The target is bL9, a protein of the large ribosomal subunit, from a bacterium of the Terrabacteria group. The site spans one face of a long helix, the end of a second helix, and nearby strands and loops. The binder is an antibody Fv. Structures and outcomes here are computed by a structural model, and though plausible, they have not been checked by experiment.

Target sequence: MADVQVVLLETVPDLGDIGDVRSVAAGYARNFLLPRRLAVPATRQRLDDAQFQTELQDRREENARREAQHIADMIQGVTLTIHVQVGGQGRMHGQITNRDVATALVEQHGAEIDRHLIQIDSPIRSLGRYLVPIRLAAGLEASVMLDVVEQEDEPEPVVEEEAEETDDDLGVSRLGR

Starting binder: VH: QVQLVQSGAEVKKPGSSVKVSCKASGGTYKNLNISWVRQAPGQGLEWMGWIISRAGITNYAQKFQGRVIITADESSNTAYMELNSLKSEDTAVYYCAKIRIFLSAEGGVTIILYLDIWGQGTMVTVSS VL: DIVLTQTPLSLPVSLGDQASISCRSSQSLLGSYGYGGLHWYLQKPGQSPKLLIYKVSNRASGVPDRFSGSGSGTDFTLKISRVEAEDLGVYFCSQDYGLRPFTFGAGTKLELK

Predicted structure:
Amino acid sequence: MADVQVVLLETVPDLGDIGDVRSVAAGYARNFLLPRRLAVPATRQRLDDAQFQTELQDRREENARREAQHIADMIQGVTLTIHVQVGGQGRMHGQITNRDVATALVEQHGAEIDRHLIQIDSPIRSLGRYLVPIRLAAGLEASVMLDVVEQEDEPEPVVEEEAEETDDDLGVSRLGR
Amino acid sequence: QVQLVQSGAEVKKPGSSVKVSCKASGGTYKNLNISWVRQAPGQGLEWMGWIISRAGITNYAQKFQGRVIITADESSNTAYMELNSLKSEDTAVYYCAKIRIFLSAEGGVTIILYLDIWGQGTMVTVSS
Amino acid sequence: DIVLTQTPLSLPVSLGDQASISCRSSQSLLGSYGYGGLHWYLQKPGQSPKLLIYKVSNRASGVPDRFSGSGSGTDFTLKISRVEAEDLGVYFCSQDYGLRPFTFGAGTKLELK
Repeated sequence: MADVQVVLLETVPDLGDIGDVRSVAAGYARNFLLPRRLAVPATRQRLDDAQFQTELQDRREENARREAQHIADMIQGVTLTIHVQVGGQGRMHGQITNRDVATALVEQHGAEIDRHLIQIDSPIRSLGRYLVPIRLAAGLEASVMLDVVEQEDEPEPVVEEEAEETDDDLGVSRLGR
Repeated sequence: QVQLVQSGAEVKKPGSSVKVSCKASGGTYKNLNISWVRQAPGQGLEWMGWIISRAGITNYAQKFQGRVIITADESSNTAYMELNSLKSEDTAVYYCAKIRIFLSAEGGVTIILYLDIWGQGTMVTVSS
Repeated sequence: DIVLTQTPLSLPVSLGDQASISCRSSQSLLGSYGYGGLHWYLQKPGQSPKLLIYKVSNRASGVPDRFSGSGSGTDFTLKISRVEAEDLGVYFCSQDYGLRPFTFGAGTKLELK
């Protein structure tokens, strides 16, 4: 009477996830959960219904895809700049790794991403621009643009009457993207 | 080191609007993902909303929906928070803070946001 | 919204004391996004908040190892092994779940006896 059982159709932060069965106050169910389609009454027939269980799984997958799309929108198409030292012909002494890309993402965009999500299919050993995929979920990727540029030597201080302190790289903090 | 520098203190009348700026400078940051948090005198922290500037996506706390507008200008590396229809209870220090995003695929996609660098704060006083 | 309850609200200490601050969430933070979107911020007197601990137990850059965070589910703890003068201020816990609203605890004031 004071409580009713509902099954959640959506994640409700203070209550549970899609498919959870919860006992809630009847007024809360009637005035909030049911009208907003956040839940439906939890009957034994409904919970045992195979089609309903398939619908719950479909809702979970759709929710996961929606969240993954928001992640993709946050990072899709960002540009990373990595400064490297090169020998002749623009060849690096080593290669750009997924750790280097992950570090650049944190430093340049505040994005801390597990490096195993970063897909470098072929070794990056030369200056240039590279499209680097990040696998967010099954069938969903985001891509970042990697600019590999030559590291310029720091200018020597000008030795006249007073040496000017020459600065670091000419990079300027840019408003994001 | 990335720094967030906010506009100066403001005194406003009830019913007016305020627009606080937040400029990112220094470091190598290339985008502006900013959250806004306020603190009334002697009180705790209250989240207002955030912007992911590249995608133009904003998210506002329910309490401020319809009164707050958060924007970013990539050319000036500056985010803005505009609060309309000011009331005396809007008297507070307004902070901007830079969002750091954590993403992991262990056991499914995990996204966590936290605020790693904060501006100095902007005092907004609403009085008649 | 998820409510974070901090205890105590005021914590008087002597320098060198061990300090412990609790943060309890109104529901488990182990939901559909995986583990631990709980963070700690320190606001020193007259200053902006600063990130102290992120993702439950990770110290932010420059934070001394006398600070440690722990917990899971609904119960989280910040510990300071030996309080120093620069540690005085107000500690806030905060939660996020990706694109959901952020919330903060009410704060714990760490102050001298």

Numbering is sequential along each chain rather than by an antibody scheme. Binder residues are marked heavy-chain or light-chain, and unmarked ones belong to the target. Each trial is compared with the reference, the best design so far, which is initially the starting binder.

Trial 1 makes heavy-chain R100V and light-chain K55H, and predicted affinity is lower. In the reference, both original residues form salt bridges with the target's E112, and the arginine also rests against G110. Valine is uncharged and histidine mostly so. Losing both partners for E112 may explain the result, but the variant cannot be placed reliably, and neither edit is tested alone.

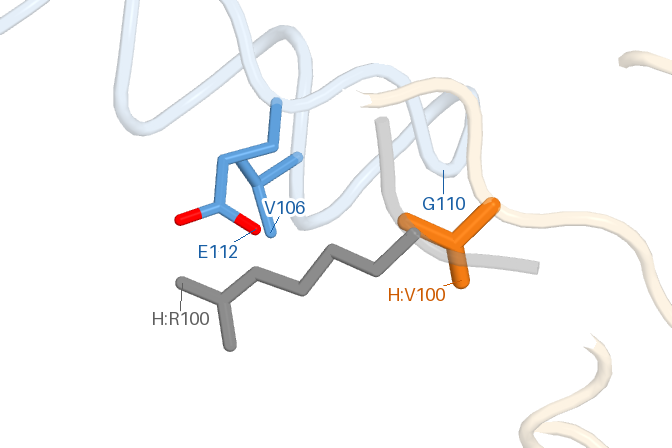
Heavy-chain R100V near target V106, G110 and E112, with the old side chain gray, the new one orange and target residues blue. These views use one predicted model apiece and draw its polar contacts as dashes; the discussion ignores those that don't recur across predictions.

Trial 2, heavy-chain L103T, is predicted to bind far worse. The leucine, in CDR-H3, sits among the target's I71, I113, L117 and L136, while its backbone hydrogen-bonds to those of E112 and D114. The variant's binding mode is uncertain, but a short, polar threonine probably leaves this hydrophobic pocket underfilled.

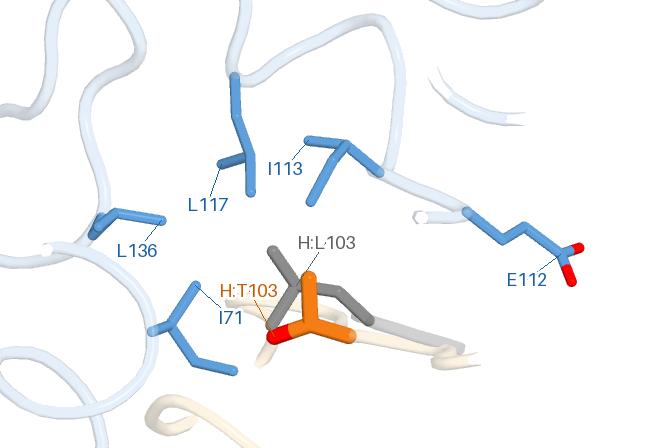
Heavy-chain L103T with target I71, E112, I113, L117 and L136.

Trial 3 introduces light-chain Y54H/R100H, which is predicted to be neutral. The framework tyrosine only grazes E112, as does its replacement. The arginine brushes T11, and the histidine there has no lasting contact. Both positions seem peripheral in this pose, and the reference stays.

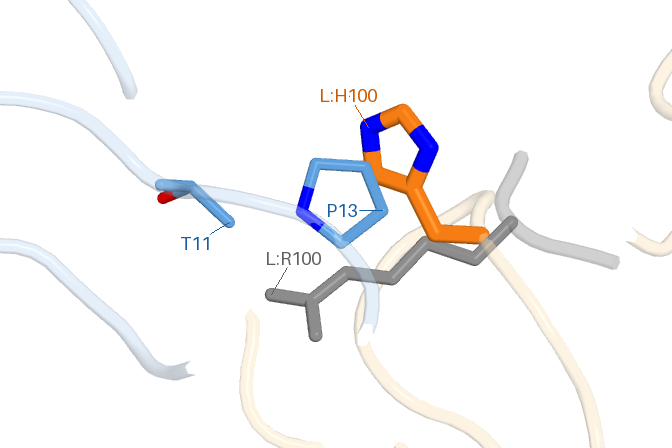
Light-chain R100H with target T11 and P13.

With heavy-chain K30N/S104K in trial 4, predicted affinity decreases. The original lysine lies against the target's H109 and shares a backbone hydrogen bond with Q108, while the serine is just within reach of D114. Asparagine offers less surface for packing, and the new lysine may be too bulky for its place. These are guesses, since the variant has no dependable pose.

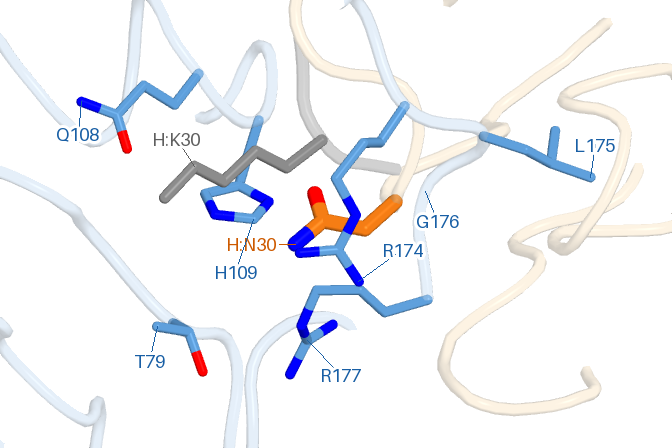
Heavy-chain K30N, laid onto the earlier design's pose, near target T79, Q108 and H109.

Trial 5 pairs heavy-chain R100K with light-chain S32G, and predicted affinity is much lower. The arginine is the one bridging to E112, whereas the serine only skims T11 and D17. Lysine keeps the charge but alters reach and hydrogen-bond geometry, and glycine may loosen CDR-L1. The model cannot settle on a pose, so the cause remains open, but conserving charge does not protect this variant.

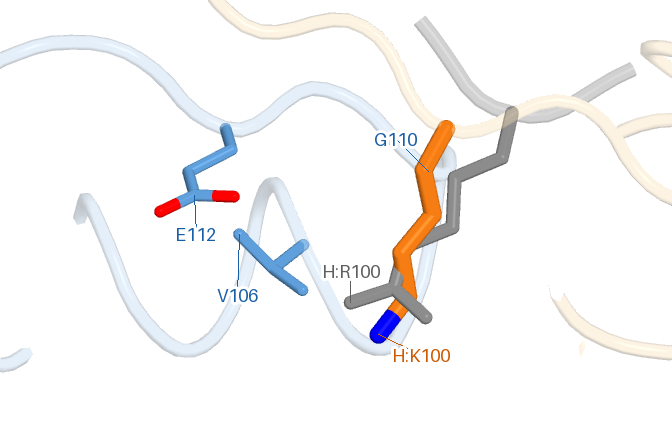
Heavy-chain R100K with target V106, G110 and E112.

Trial 6, heavy-chain R54I with light-chain S32I, is predicted to be deleterious. This CDR-H2 arginine hydrogen-bonds to the backbone of Q76 and leans on V78, and an isoleucine side chain cannot make that bond. The other edit puts a hydrophobic group at a marginal contact near D17. Either could matter, and the variant's placement is too uncertain to say which.

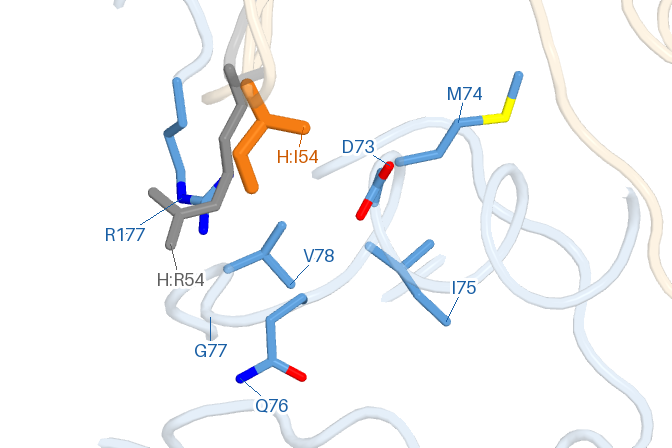
Heavy-chain R54I, laid onto the earlier design's pose, near target M74, Q76 and V78.

In trial 7, heavy-chain F102Y/V109I raises predicted affinity greatly. The tyrosine rests against E112 just as the phenylalanine does. The valine makes only glancing contact with L136 and A137, but the isoleucine nestles against A64, R65, A68 and A137, where small alanines leave room for a larger hydrophobic side chain.

The pose also shifts: heavy-chain N31 gains a hydrogen bond to the backbone of H109, and heavy-chain I111 leaves I71. The added packing is an attractive explanation, though the two edits share the credit. Both are carried into the new reference.

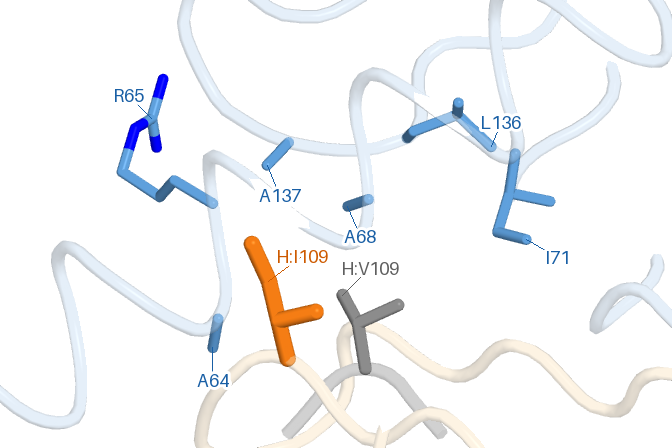
Heavy-chain V109I with target A64, R65, A68, I71, L136 and A137.

Trial 8 adds heavy-chain Y29L/R100T, and the design is predicted to bind better. The leucine keeps the tyrosine's contact with H109. In the shifted pose, the arginine lies against the target's V106 and no longer bridges to E112, so it may have become dispensable. Threonine makes only faint contact with V106, G110 and E112, and heavy-chain N31 loses its new backbone bond. The contacts do not explain the gain, but both edits join the reference.

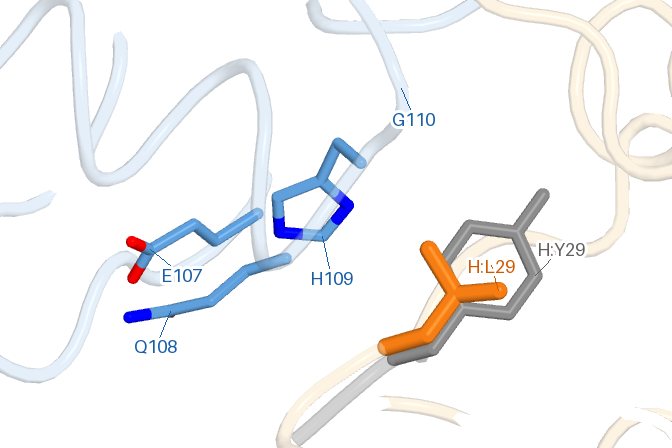
Heavy-chain Y29L with target E107, Q108, H109 and G110.

For trial 9, heavy-chain I57E with light-chain Q27Y, predicted affinity decreases sharply. The isoleucine's packing against H70 gives way to a hydrogen bond from glutamate. The glutamine is barely in contact with D20 and R22, whereas the tyrosine lies on L15 and G16 and bonds to the backbone of D17.

Light-chain D1 and Y97 gain hydrogen bonds to the same target loop, while heavy-chain Q62 leaves D14 and heavy-chain I109 leaves R65. The new polar contacts may not repay the lost packing and the cost of stripping water from a charge.

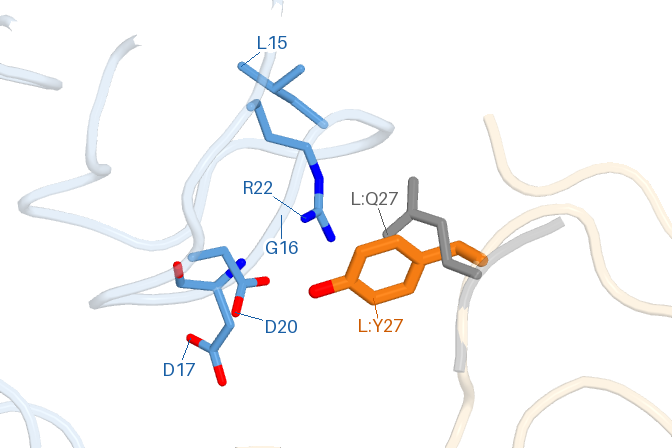
Light-chain Q27Y, with the old binder laid onto the new pose, near target L15, G16, D17, D20 and R22.

Trial 10, heavy-chain L103F/I109T, is predicted to be strongly deleterious. Phenylalanine keeps the leucine's contacts with I71 and I113 and its backbone bond to E112, but trades L136 for A72 and A111. Of the isoleucine's contacts with A64, R65, A68 and A137, threonine retains only A68. That shrunken patch is a likely contributor, so the result does not rule out an aromatic ring in the pocket.

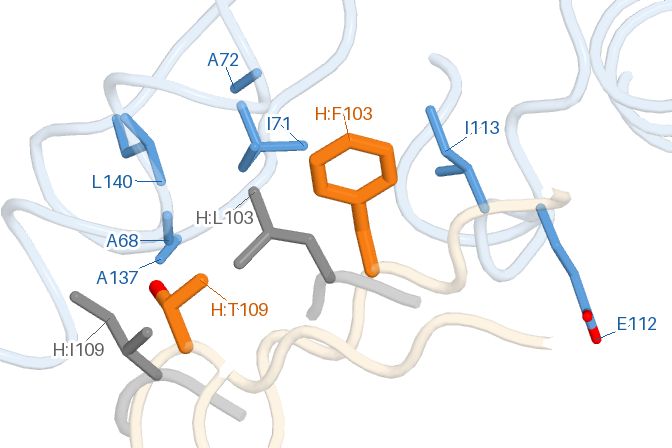
Heavy-chain L103F/I109T with target A68, I71, A72, E112, I113, A137 and L140.

Trial 11 makes heavy-chain I101F/E106R and is predicted to bind worse. Phenylalanine preserves the backbone bonds to G110 and E112 and the contact with M74, but loses I71. The arginine removes a negative charge close to D114, which should help, yet it only brushes D114 and H116. Light-chain R100 also loses its packing against D17. A poorly fitting ring may outweigh any electrostatic relief.

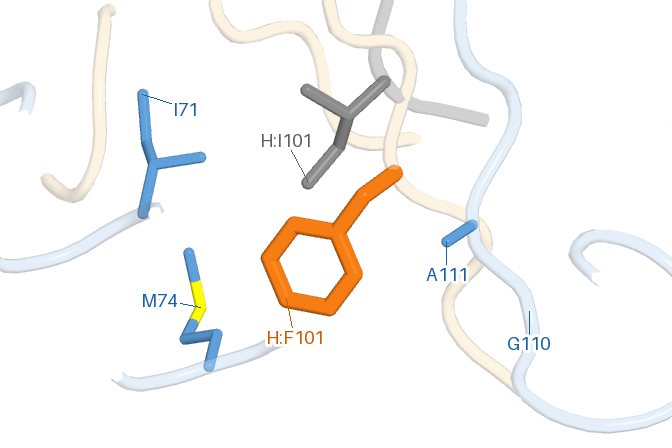
Heavy-chain I101F with target I71, M74, G110 and A111.

Predicted affinity is also lower in trial 12, with heavy-chain A55G/I101Y. Glycine gives up the alanine's light contact with H70 and M74. Tyrosine keeps the backbone bonds and I71, and reaches I75, G110 and A111, but loses M74. Each ring tried here thus drops one of the isoleucine's two packing partners. This suggests that an aliphatic shape fits better, although neither ring is tested alone.

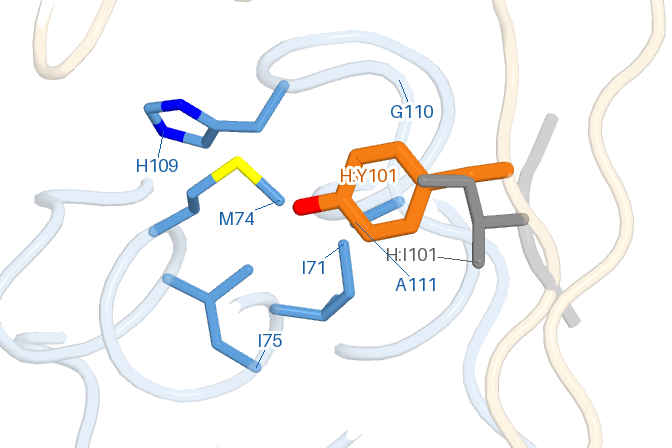
Heavy-chain I101Y with target I71, M74, I75, H109, G110 and A111.

Trial 13 is the single edit light-chain G34S, and predicted affinity decreases. Glycine has no consistent contact with the target, while serine just reaches E67. Light-chain L99 loses its backbone hydrogen bond with E67, although heavy-chain N31 and A105 gain contacts elsewhere. Even a small side chain may disturb how the light-chain loops meet the helix.

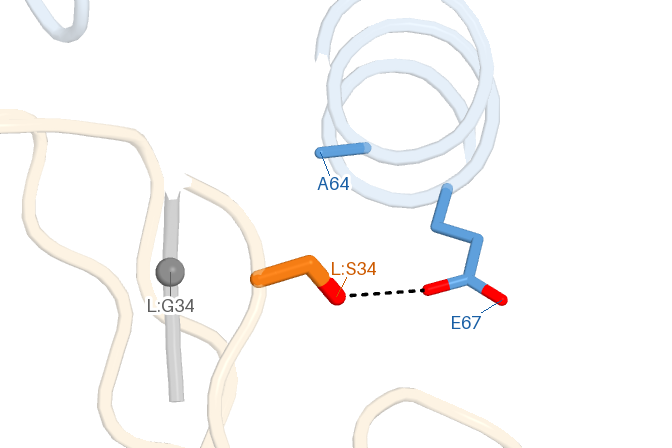
Light-chain G34S, with the old binder laid onto the new pose, near target A64 and E67.

In trial 14, heavy-chain L103Y is predicted to be beneficial. The leucine contacts I71, I113 and L136, with a backbone bond to E112. Tyrosine contacts A68, I71, L117 and L136, bonds through its backbone to both E112 and D114, and adds a hydrogen bond to the backbone of L136. Some packing by neighbouring residues is rearranged.

The ring probably fills the pocket that threonine cannot, while the hydroxyl supplies a bond unavailable to leucine or phenylalanine. The gain belongs to this edit alone, and it is carried into the reference.

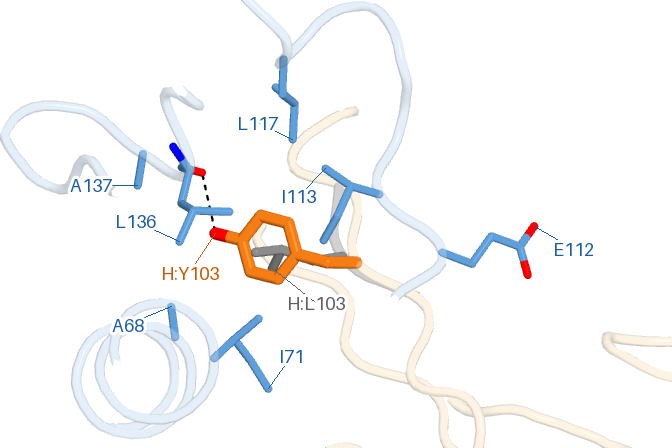
Heavy-chain L103Y with target A68, I71, E112, I113, L117, L136 and A137.

Trial 15 combines heavy-chain I101L with light-chain R100K, and predicted affinity is about the same. Leucine keeps both I71 and M74, along with the backbone bonds, and lysine forms the same salt bridge with D17 as arginine. New hydrogen bonds from heavy-chain K30 to the backbone of T79 and from heavy-chain Q62 to D14 bring no evident benefit. Neither edit is kept.

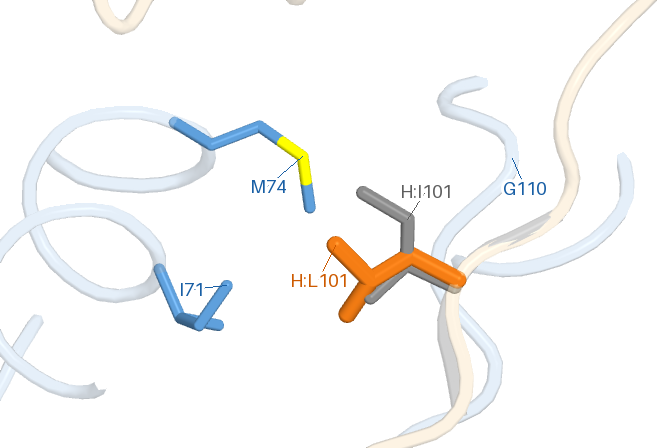
Heavy-chain I101L with target I71, M74 and G110.

The best design overall comes from trial 14. It carries heavy-chain Y29L/R100T/F102Y/L103Y/V109I with the original light chain, has a confidently modelled interface, and is predicted to bind far better than the start.

Best design: VH: QVQLVQSGAEVKKPGSSVKVSCKASGGTLKNLNISWVRQAPGQGLEWMGWIISRAGITNYAQKFQGRVIITADESSNTAYMELNSLKSEDTAVYYCAKITIYYSAEGGITIILYLDIWGQGTMVTVSS VL: DIVLTQTPLSLPVSLGDQASISCRSSQSLLGSYGYGGLHWYLQKPGQSPKLLIYKVSNRASGVPDRFSGSGSGTDFTLKISRVEAEDLGVYFCSQDYGLRPFTFGAGTKLELK

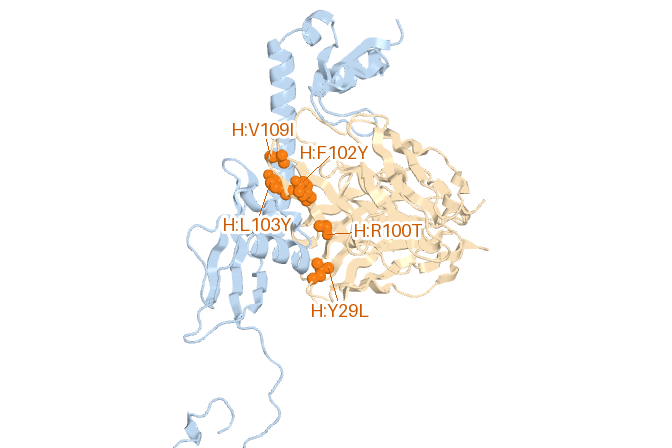
The final complex, with the target pale blue, the binder pale orange and side chains that differ from the start as orange spheres.

For this target, the predictions favor a CDR-H3 that pairs its backbone with G110, E112 and D114 and covers the adjoining hydrophobic surface. Heavy-chain position 103 does best with tyrosine, which packs among A68, I71, L117 and L136 and bonds to the backbone of L136. Paired edits suggest isoleucine or leucine at heavy-chain 101, spanning I71 and M74, and isoleucine at heavy-chain 109, against A64, R65 and A68.

Around this core, the favored design keeps heavy-chain K30 at Q108 and H109, R54 at the backbone of M74 and Q76, and I57 against H70. It also keeps light-chain K55 opposite E112 and glycine at light-chain 34. Arginine at heavy-chain 100 appears unnecessary once the pose has shifted.

The predictions argue against threonine at heavy-chain 103 and serine at light-chain 34. Less firmly, they discourage rings at heavy-chain 101, a small polar residue at heavy-chain 109, and trading hydrophobic packing for hydrogen bonds at the rim.